Engineer: The target is a tyrosine-type recombinase/integrase from Cyanobacteriota.

Target sequence: MKVDRHGQAKVLTVDEAKLLFDAFPSDRDRALFGICLFTGCRVNEACTMLSAGVFDGSGNVRAKVTIRKANTKGKAETRQVVTHPTLRGYLEAYSSDRGKTHLFPGRHGRGHINPRSADAILRETCDRLSLEGISTHSFRRTALTQMSSAGVPLRVIQEISGHRSLQALQRYLEVSEKQVEAAVGAIGF

Starting minibinder: DESELIRIKDKNGKPIYDVLFIKEKEDGKIKYEAIIWIVPNPPGPPTLYELTKEEFEEFKKLVRELQ

Folding the sequences together gives this model.
Amino acid sequence: MKVDRHGQAKVLTVDEAKLLFDAFPSDRDRALFGICLFTGCRVNEACTMLSAGVFDGSGNVRAKVTIRKANTKGKAETRQVVTHPTLRGYLEAYSSDRGKTHLFPGRHGRGHINPRSADAILRETCDRLSLEGISTHSFRRTALTQMSSAGVPLRVIQEISGHRSLQALQRYLEVSEKQVEAAVGAIGF
Amino acid sequence: DESELIRIKDKNGKPIYDVLFIKEKEDGKIKYEAIIWIVPNPPGPPTLYELTKEEFEEFKKLVRELQ
Repeated sequence: MKVDRHGQAKVLTVDEAKLLFDAFPSDRDRALFGICLFTGCRVNEACTMLSAGVFDGSGNVRAKVTIRKANTKGKAETRQVVTHPTLRGYLEAYSSDRGKTHLFPGRHGRGHINPRSADAILRETCDRLSLEGISTHSFRRTALTQMSSAGVPLRVIQEISGHRSLQALQRYLEVSEKQVEAAVGAIGF
Repeated sequence: DESELIRIKDKNGKPIYDVLFIKEKEDGKIKYEAIIWIVPNPPGPPTLYELTKEEFEEFKKLVRELQ
């Protein structure tokens, strides 16, 4: 038994992760904890994910999933992580049960799953497997070790998401619309 | 919490944008956002816009006209 006396979660072995994911009771749980493991996000970030950040407008799993960063200062930020092939499989299996807004709906389809409920699911599954010392933090700790070696990129992209305005958005869409109109006019007659 | 995802296509039917309109209730307050993905191969993360209620409704109308 390996439980840090300060309450820190253990890092999962490959074998422990395989046992755990096979034992989760639903495709929802595999998708939820798969996001934690394969992106390194916090459990509350996984719980609040939007379906549109994972599935595109045609219903296909995106090549990169979008995570909204939890931020107490009220500024909205996003981050993308390449969708690991194993995670893609979990997301595809869950696809038909996803919420309209939130990827993981709460009770009666309202809001999103509570992080405390995610904690309870994990604890119950670990109890069935006699796995000790695992918490939702275990997935993030495991992922950070593996993702840093995988070269997940681009801290500079974080600066691009800065200040947003409706005028910038309208200009973005108007340029695209004018380019289409100009192309049609160039066929021209 | 409510949302609508609108896929914009070019004249040949190829998708070029996904635009998500989302209303979220947070601490008794309604937050209005639009998120735009360039599809299929975005050069970077999607752009997120925080909007007033009026901006949200106007922009949704504009985007629907582009469908």

Analyst: Every structure and effect on binding here is computed, not measured.

Engineer: The first trial is Leu20Phe, in the binder's second strand. What does Leu20 touch, and how does the mutation fare?

Analyst: The starting design has no reliable pose, so its contacts are unknown. The variant is predicted to bind better and becomes the running best. Phe20 rests against target Leu50, Ala52 and Thr101, and its larger ring probably covers this mostly nonpolar patch more fully.

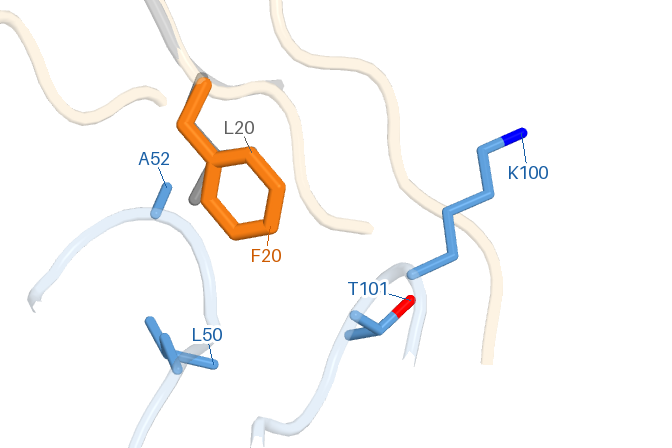
Leu20Phe by target Leu50, Ala52, Lys100 and Thr101, with the old side chain gray, the new one orange and target residues blue. Only one of the repeated predictions is pictured each time, with dashes for its possible hydrogen bonds; the description keeps to bonds found in a majority of the models.

Engineer: Binder Asp1, at the chain's tip, grazes target Thr101, His102 and Gly111. What about Asp1Ser?

Analyst: It is predicted to be tolerated, without gain, so Asp1 stays. Serine still brushes target Thr101 and His102, and such light contact apparently needs no charge.

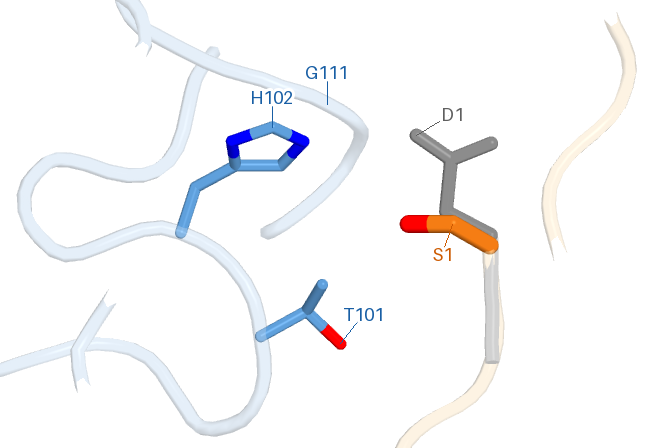
Asp1Ser near target Thr101, His102 and Gly111.

Engineer: Binder Pro46, in a loop, lies against target Thr66 and Gln80. And Pro46His?

Analyst: That is expected to hurt, and is dropped. No dependable pose emerges; perhaps the polar ring fits this spot poorly.

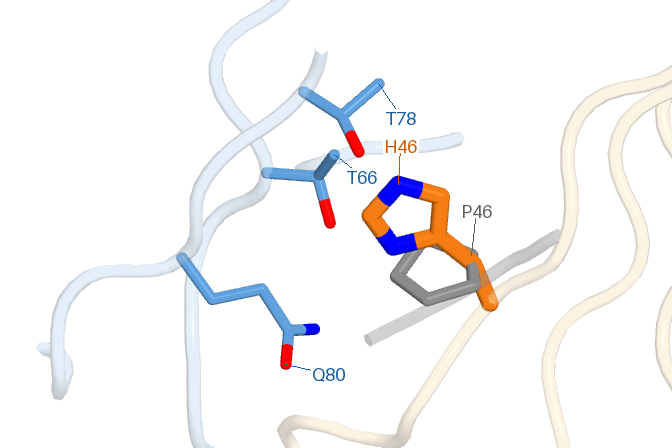
Pro46His overlaid on the earlier pose, with target Thr66, Thr78 and Gln80.

Engineer: In the binder's fourth strand, Leu48 contacts target Ala76. How does Leu48Phe do?

Analyst: Predicted binding is about unchanged, so leucine remains. The ring meets target Arg68 and Thr78, but binder Glu24 loses its salt bridge to that arginine and binder Lys31 brings a like charge close. These changes may cancel.

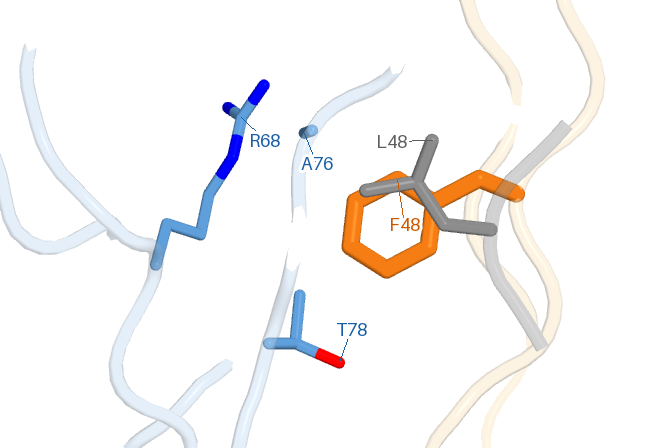
Leu48Phe with target Arg68, Ala76 and Thr78.

Engineer: Binder Glu33, in the third strand, forms a salt bridge with target Arg68. What does Glu33Arg do?

Analyst: The variant is predicted to bind far worse and is discarded. Its placement becomes uncertain, plausibly because reversing the charge turns attraction into repulsion.

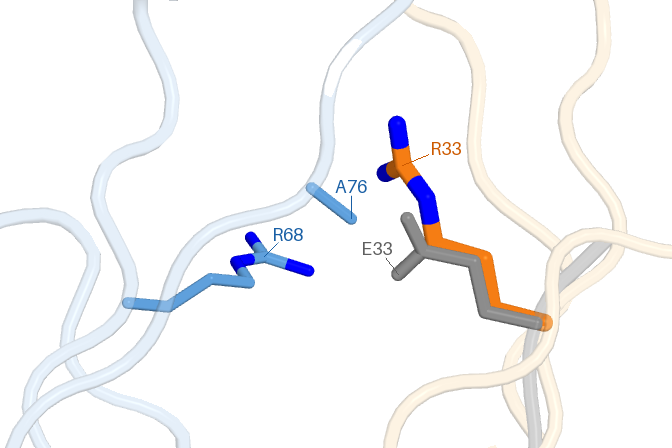
Glu33Arg overlaid on the earlier pose, with target Arg68 and Ala76.

Engineer: Take Ser3Glu, in the binder's first strand. Ser3 hydrogen-bonds to target Lys100 through backbone atoms, and both touches and hydrogen-bonds to target Thr101.

Analyst: It is predicted to be severely damaging, so serine stays. The pose is no longer reliable. A long, charged side chain probably cannot fit where a small hydroxyl sits so closely.

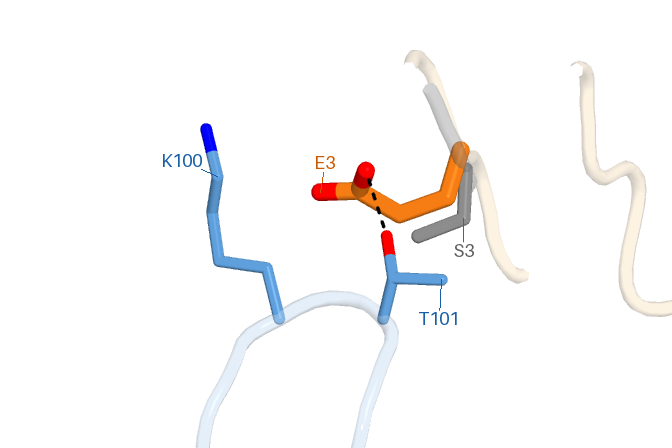
Ser3Glu beside target Lys100 and Thr101.

Engineer: Binder Ile22, in the second strand, leans on target Thr101. What happens with Ile22Leu?

Analyst: This is expected to help, and it joins the running best. Leu22 contacts target Leu50 instead. Branching farther from the backbone may let it reach that greasier partner, which binder Phe20 also touches.

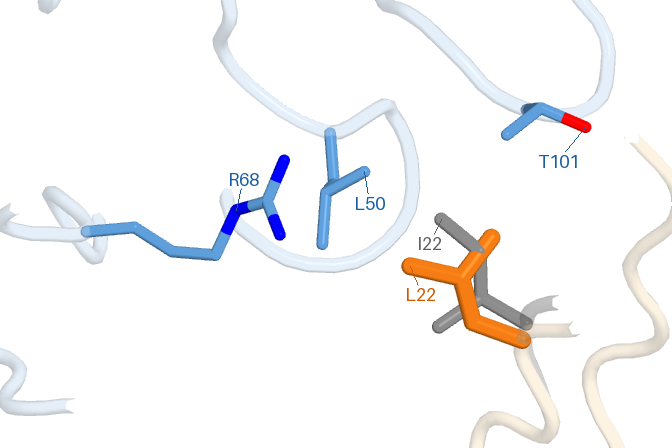
Ile22Leu with target Leu50, Arg68 and Thr101.

Engineer: Binder Pro46 still sits against target Thr66 and Gln80. How about Pro46Val?

Analyst: In this design it is expected to hurt badly, and is set aside. There is no trustworthy pose to explain why, though losing proline's rigidity could alter the loop.

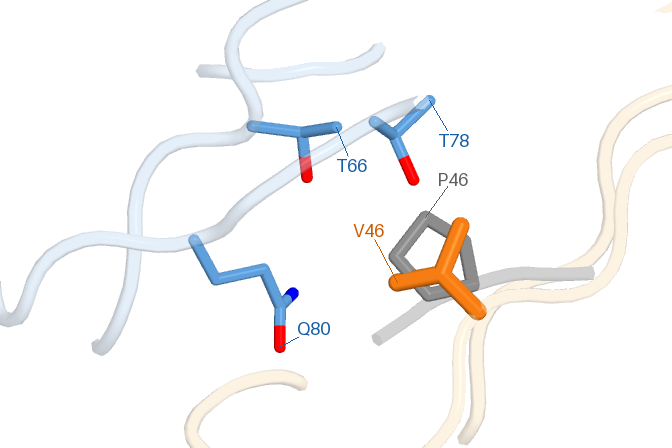
Pro46Val overlaid on the earlier pose, with target Thr66, Thr78 and Gln80.

Engineer: Next is Arg7Tyr, in the binder's first strand. Arg7 lies against target Asp56 and Gly57, forms a salt bridge with Asp56 and hydrogen-bonds to Ser58, with the target's positive Arg62 nearby.

Analyst: The variant is predicted to bind much worse, so it is rejected. It has no settled pose. Tyrosine cannot make the salt bridge, but the trouble could equally be a broad, stiff ring crowding this target loop.

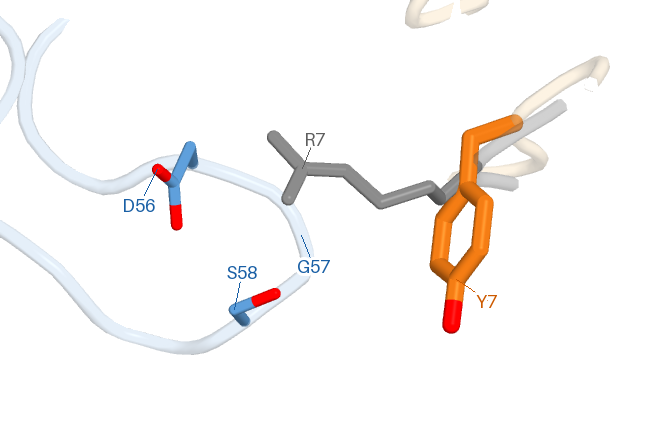
Arg7Tyr by target Asp56, Gly57 and Ser58.

Engineer: Binder Leu48 still contacts target Ala76. What does Leu48Glu bring?

Analyst: It is predicted to be advantageous and is carried forward. Glu48 forms a salt bridge with target Arg68 and a hydrogen bond with Thr78. Binder Ile35 also settles against that arginine, while binder Glu24 loses its bridge and binder Pro45 leaves target Gln80. A carboxylate seems to suit these polar partners better than leucine or phenylalanine.

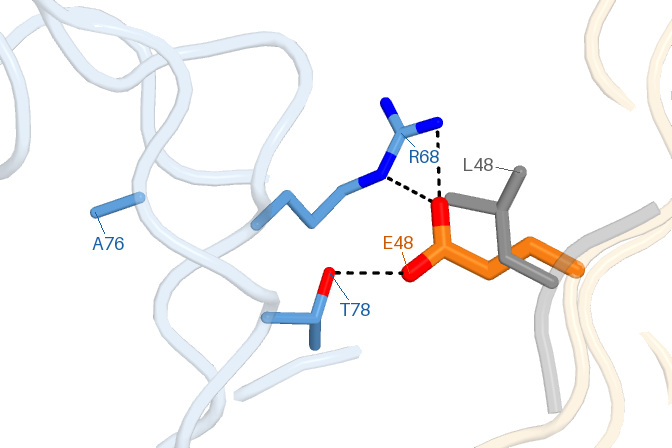
Leu48Glu with target Arg68, Ala76 and Thr78.

Engineer: Now Phe20Tyr with Val39Asn. Binder Phe20 covers target Leu50 and Ala52, while Val39, in a binder loop, just brushes target Arg62.

Analyst: The pair is predicted to bind worse, and neither is kept. Tyr20 retains both contacts, Asn39 finds no lasting partner, and binder Ser3 loses a backbone hydrogen bond to target Lys100. The added hydroxyl might disturb that neighboring site, but the two effects cannot be separated.

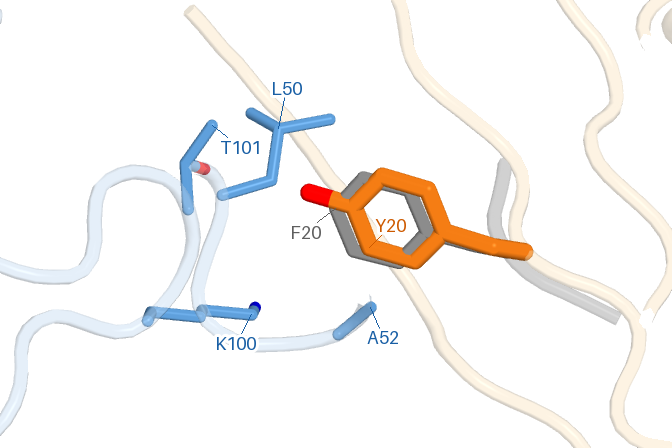
Phe20Tyr with target Leu50, Ala52, Lys100 and Thr101.

Engineer: What about Arg7Ile with Pro46Val? Binder Arg7 still engages target Asp56, Gly57 and Ser58 near Arg62, and binder Pro46 touches target Thr66.

Analyst: Together they are expected to help, and both enter the running best. Ile7 rests on target Gly57, and Val46 on target Gln80. Binder Asp1 gains a hydrogen bond to target His102, and binder Pro43 meets target Ala63 and Lys64. Meanwhile, binder Leu5 leaves target Ala52 and Gly57, and binder Ser3 loses a hydrogen bond to the target's Lys100 backbone.

So Arg7's salt bridge is dispensable here, and removing its charge may ease repulsion from target Arg62. Valine's effect apparently depends on context, which now includes both Ile7 and Glu48. Neither mutation earns sole credit.

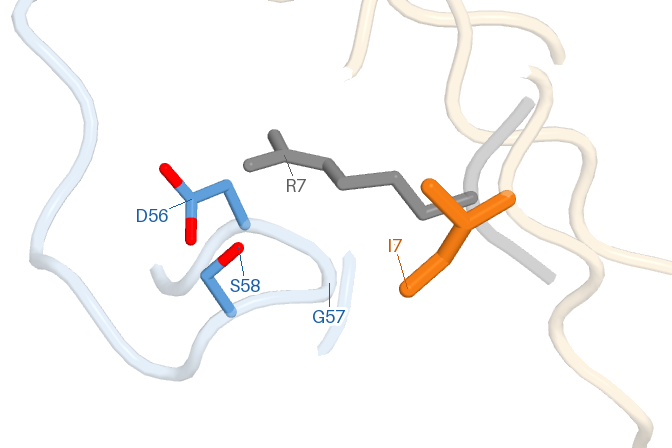
Arg7Ile by target Asp56, Gly57 and Ser58.

Engineer: Consider Asp18Phe, Glu48Thr and Tyr49Trp. Binder Asp18, in the second strand, touches target Asp56, hydrogen-bonds to Gly57's backbone and forms a salt bridge with Arg62. Binder Glu48 holds target Arg68 and Thr78, while its neighbor Tyr49 has no consistent contact.

Analyst: The set is predicted to be highly damaging and is dropped. No convincing pose remains. Removing two acids that pair with target arginines is a likely cause, though the blame cannot be divided.

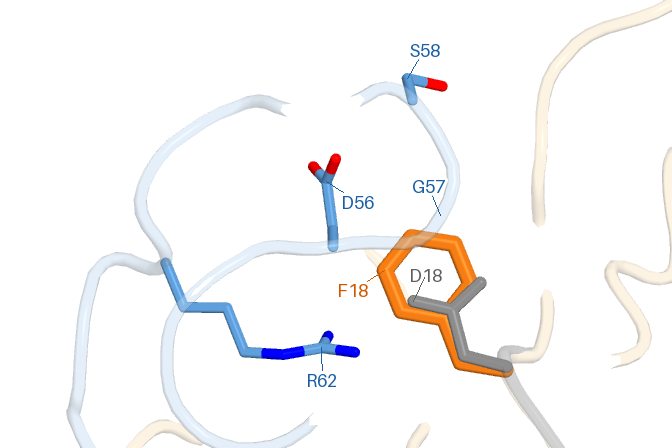
Asp18Phe overlaid on the earlier pose, with target Asp56, Gly57, Ser58 and Arg62.

Engineer: How do Leu22Asp and Trp37Met fare together? Binder Leu22 contacts target Leu50. Trp37, in the binder's third strand, spans target Ala52, Gly53, Arg62 and Thr66, and hydrogen-bonds to Thr66.

Analyst: They are expected to hurt greatly, so both original residues stay. The binder can no longer be placed with confidence. Aspartate puts charge against a greasy surface, and methionine lacks tryptophan's flat face and hydrogen-bond donor; either could be responsible.

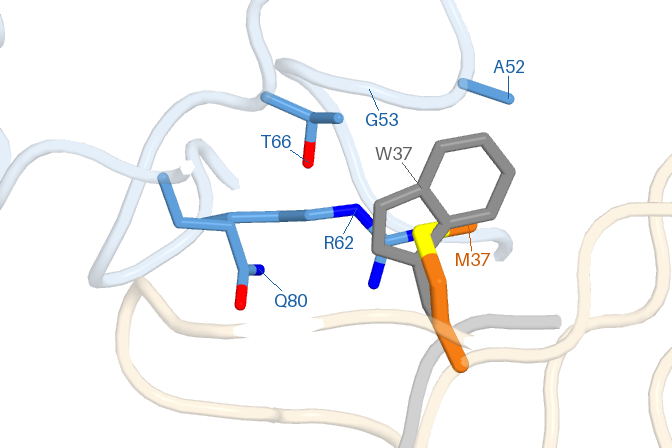
Trp37Met overlaid on the earlier pose, with target Ala52, Gly53, Arg62, Thr66 and Gln80.

Engineer: Then Pro40Ala, Pro43Leu and Thr47Lys. In the binder's loop, Pro43 touches target Ala63 and Lys64. Pro40, in the same loop, and Thr47, in the fourth strand, make no lasting target contact.

Analyst: This variant is predicted to bind better and becomes the running best. Leu43 lies against target Lys64 and makes a backbone hydrogen bond to it, while Ala40 and Lys47 stay unengaged. Binder Val46 gains a backbone hydrogen bond to target Gln80, and binder Asp18 nestles against target Arg62. Replacing proline frees a backbone NH and may let the loop settle against the target's strands, although no mutation is isolated.

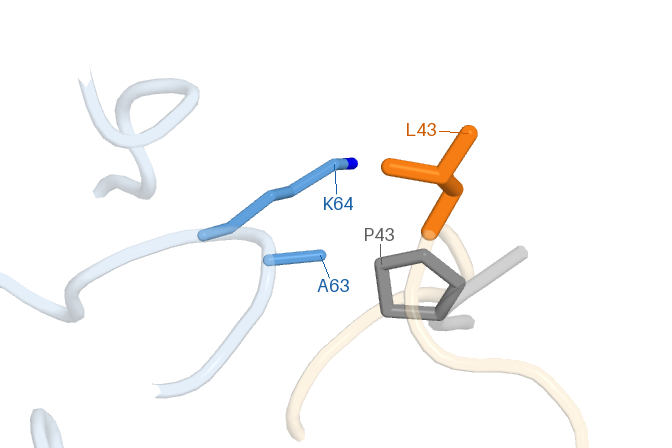
Pro43Leu with target Ala63 and Lys64.

Engineer: What of Asp18Ile, Glu33Lys and Val39Phe? Binder Asp18 engages target Arg62 and Gly57's backbone, binder Glu33 pairs with target Arg68, and binder Val39 skims target Arg62.

Analyst: The combination is predicted to bind far worse and is not kept. Its pose is unresolved. Lysine probably repeats the repulsion suspected with Glu33Arg, so the separate costs of the other two are unclear.

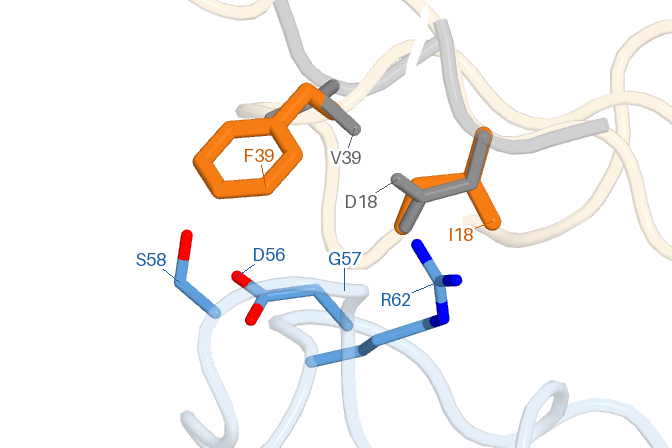
Asp18Ile and Val39Phe overlaid on the earlier pose, with target Asp56, Gly57, Ser58 and Arg62.

Engineer: And Ile16Val with Glu26Lys? Both sit in the binder's second strand, without persistent target contacts.

Analyst: They are predicted to be neutral, leaving the running best unchanged. Val16 remains unengaged, Lys26 hydrogen-bonds to the backbone of target Ala70, and binder Lys31 no longer sits close to target Arg68. These seemingly favorable changes may be too peripheral to matter.

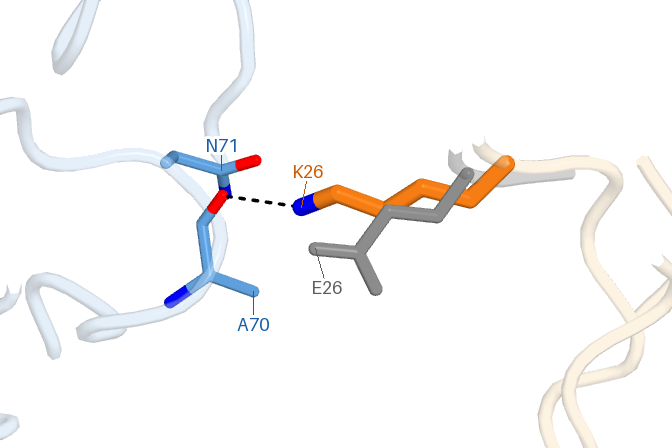
Glu26Lys near target Ala70 and Asn71.

Engineer: Which design is best overall?

Analyst: The one carrying Arg7Ile, Leu20Phe, Ile22Leu, Pro40Ala, Pro43Leu, Pro46Val, Thr47Lys and Leu48Glu. It is predicted to bind far better than the start, with a confidently modelled interface.

Final sequence: DESELIIIKDKNGKPIYDVFFLKEKEDGKIKYEAIIWIVANPLGPVKEYELTKEEFEEFKKLVRELQ

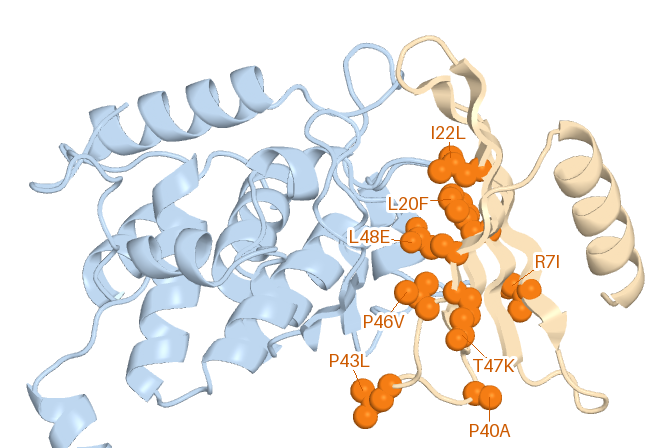
The whole final complex, with the target pale blue, the binder pale orange and side chains that differ from the start as orange spheres.

Engineer: What does this target want from a binder?

Analyst: The predictions favor nonpolar cover around target Leu50 and Ala52, supplied by binder Phe20 and Leu22, with binder Trp37 extending across to target Thr66. They also favor acids facing the target's arginines: binder Glu33 and Glu48 at Arg68, joined by Glu24 in the final model, and binder Asp18 at Arg62. The evidence for Trp37 and Asp18 comes only from their contacts and from combined mutations.

At the edges, they favor a small hydroxyl at binder position 3, against target Lys100 and Thr101. In this combination, they also favor binder Ile7 on target Gly57, and binder Leu43 and Val46, whose backbones bond to target Lys64 and Gln80.

They argue against positive charge at binder position 33, glutamate at 3, tyrosine at 7, histidine at 46 and, less certainly, polar groups at 20 and 22. Loop mutations are best judged in context, since Pro46Val is predicted to be damaging in one design yet belongs to the best.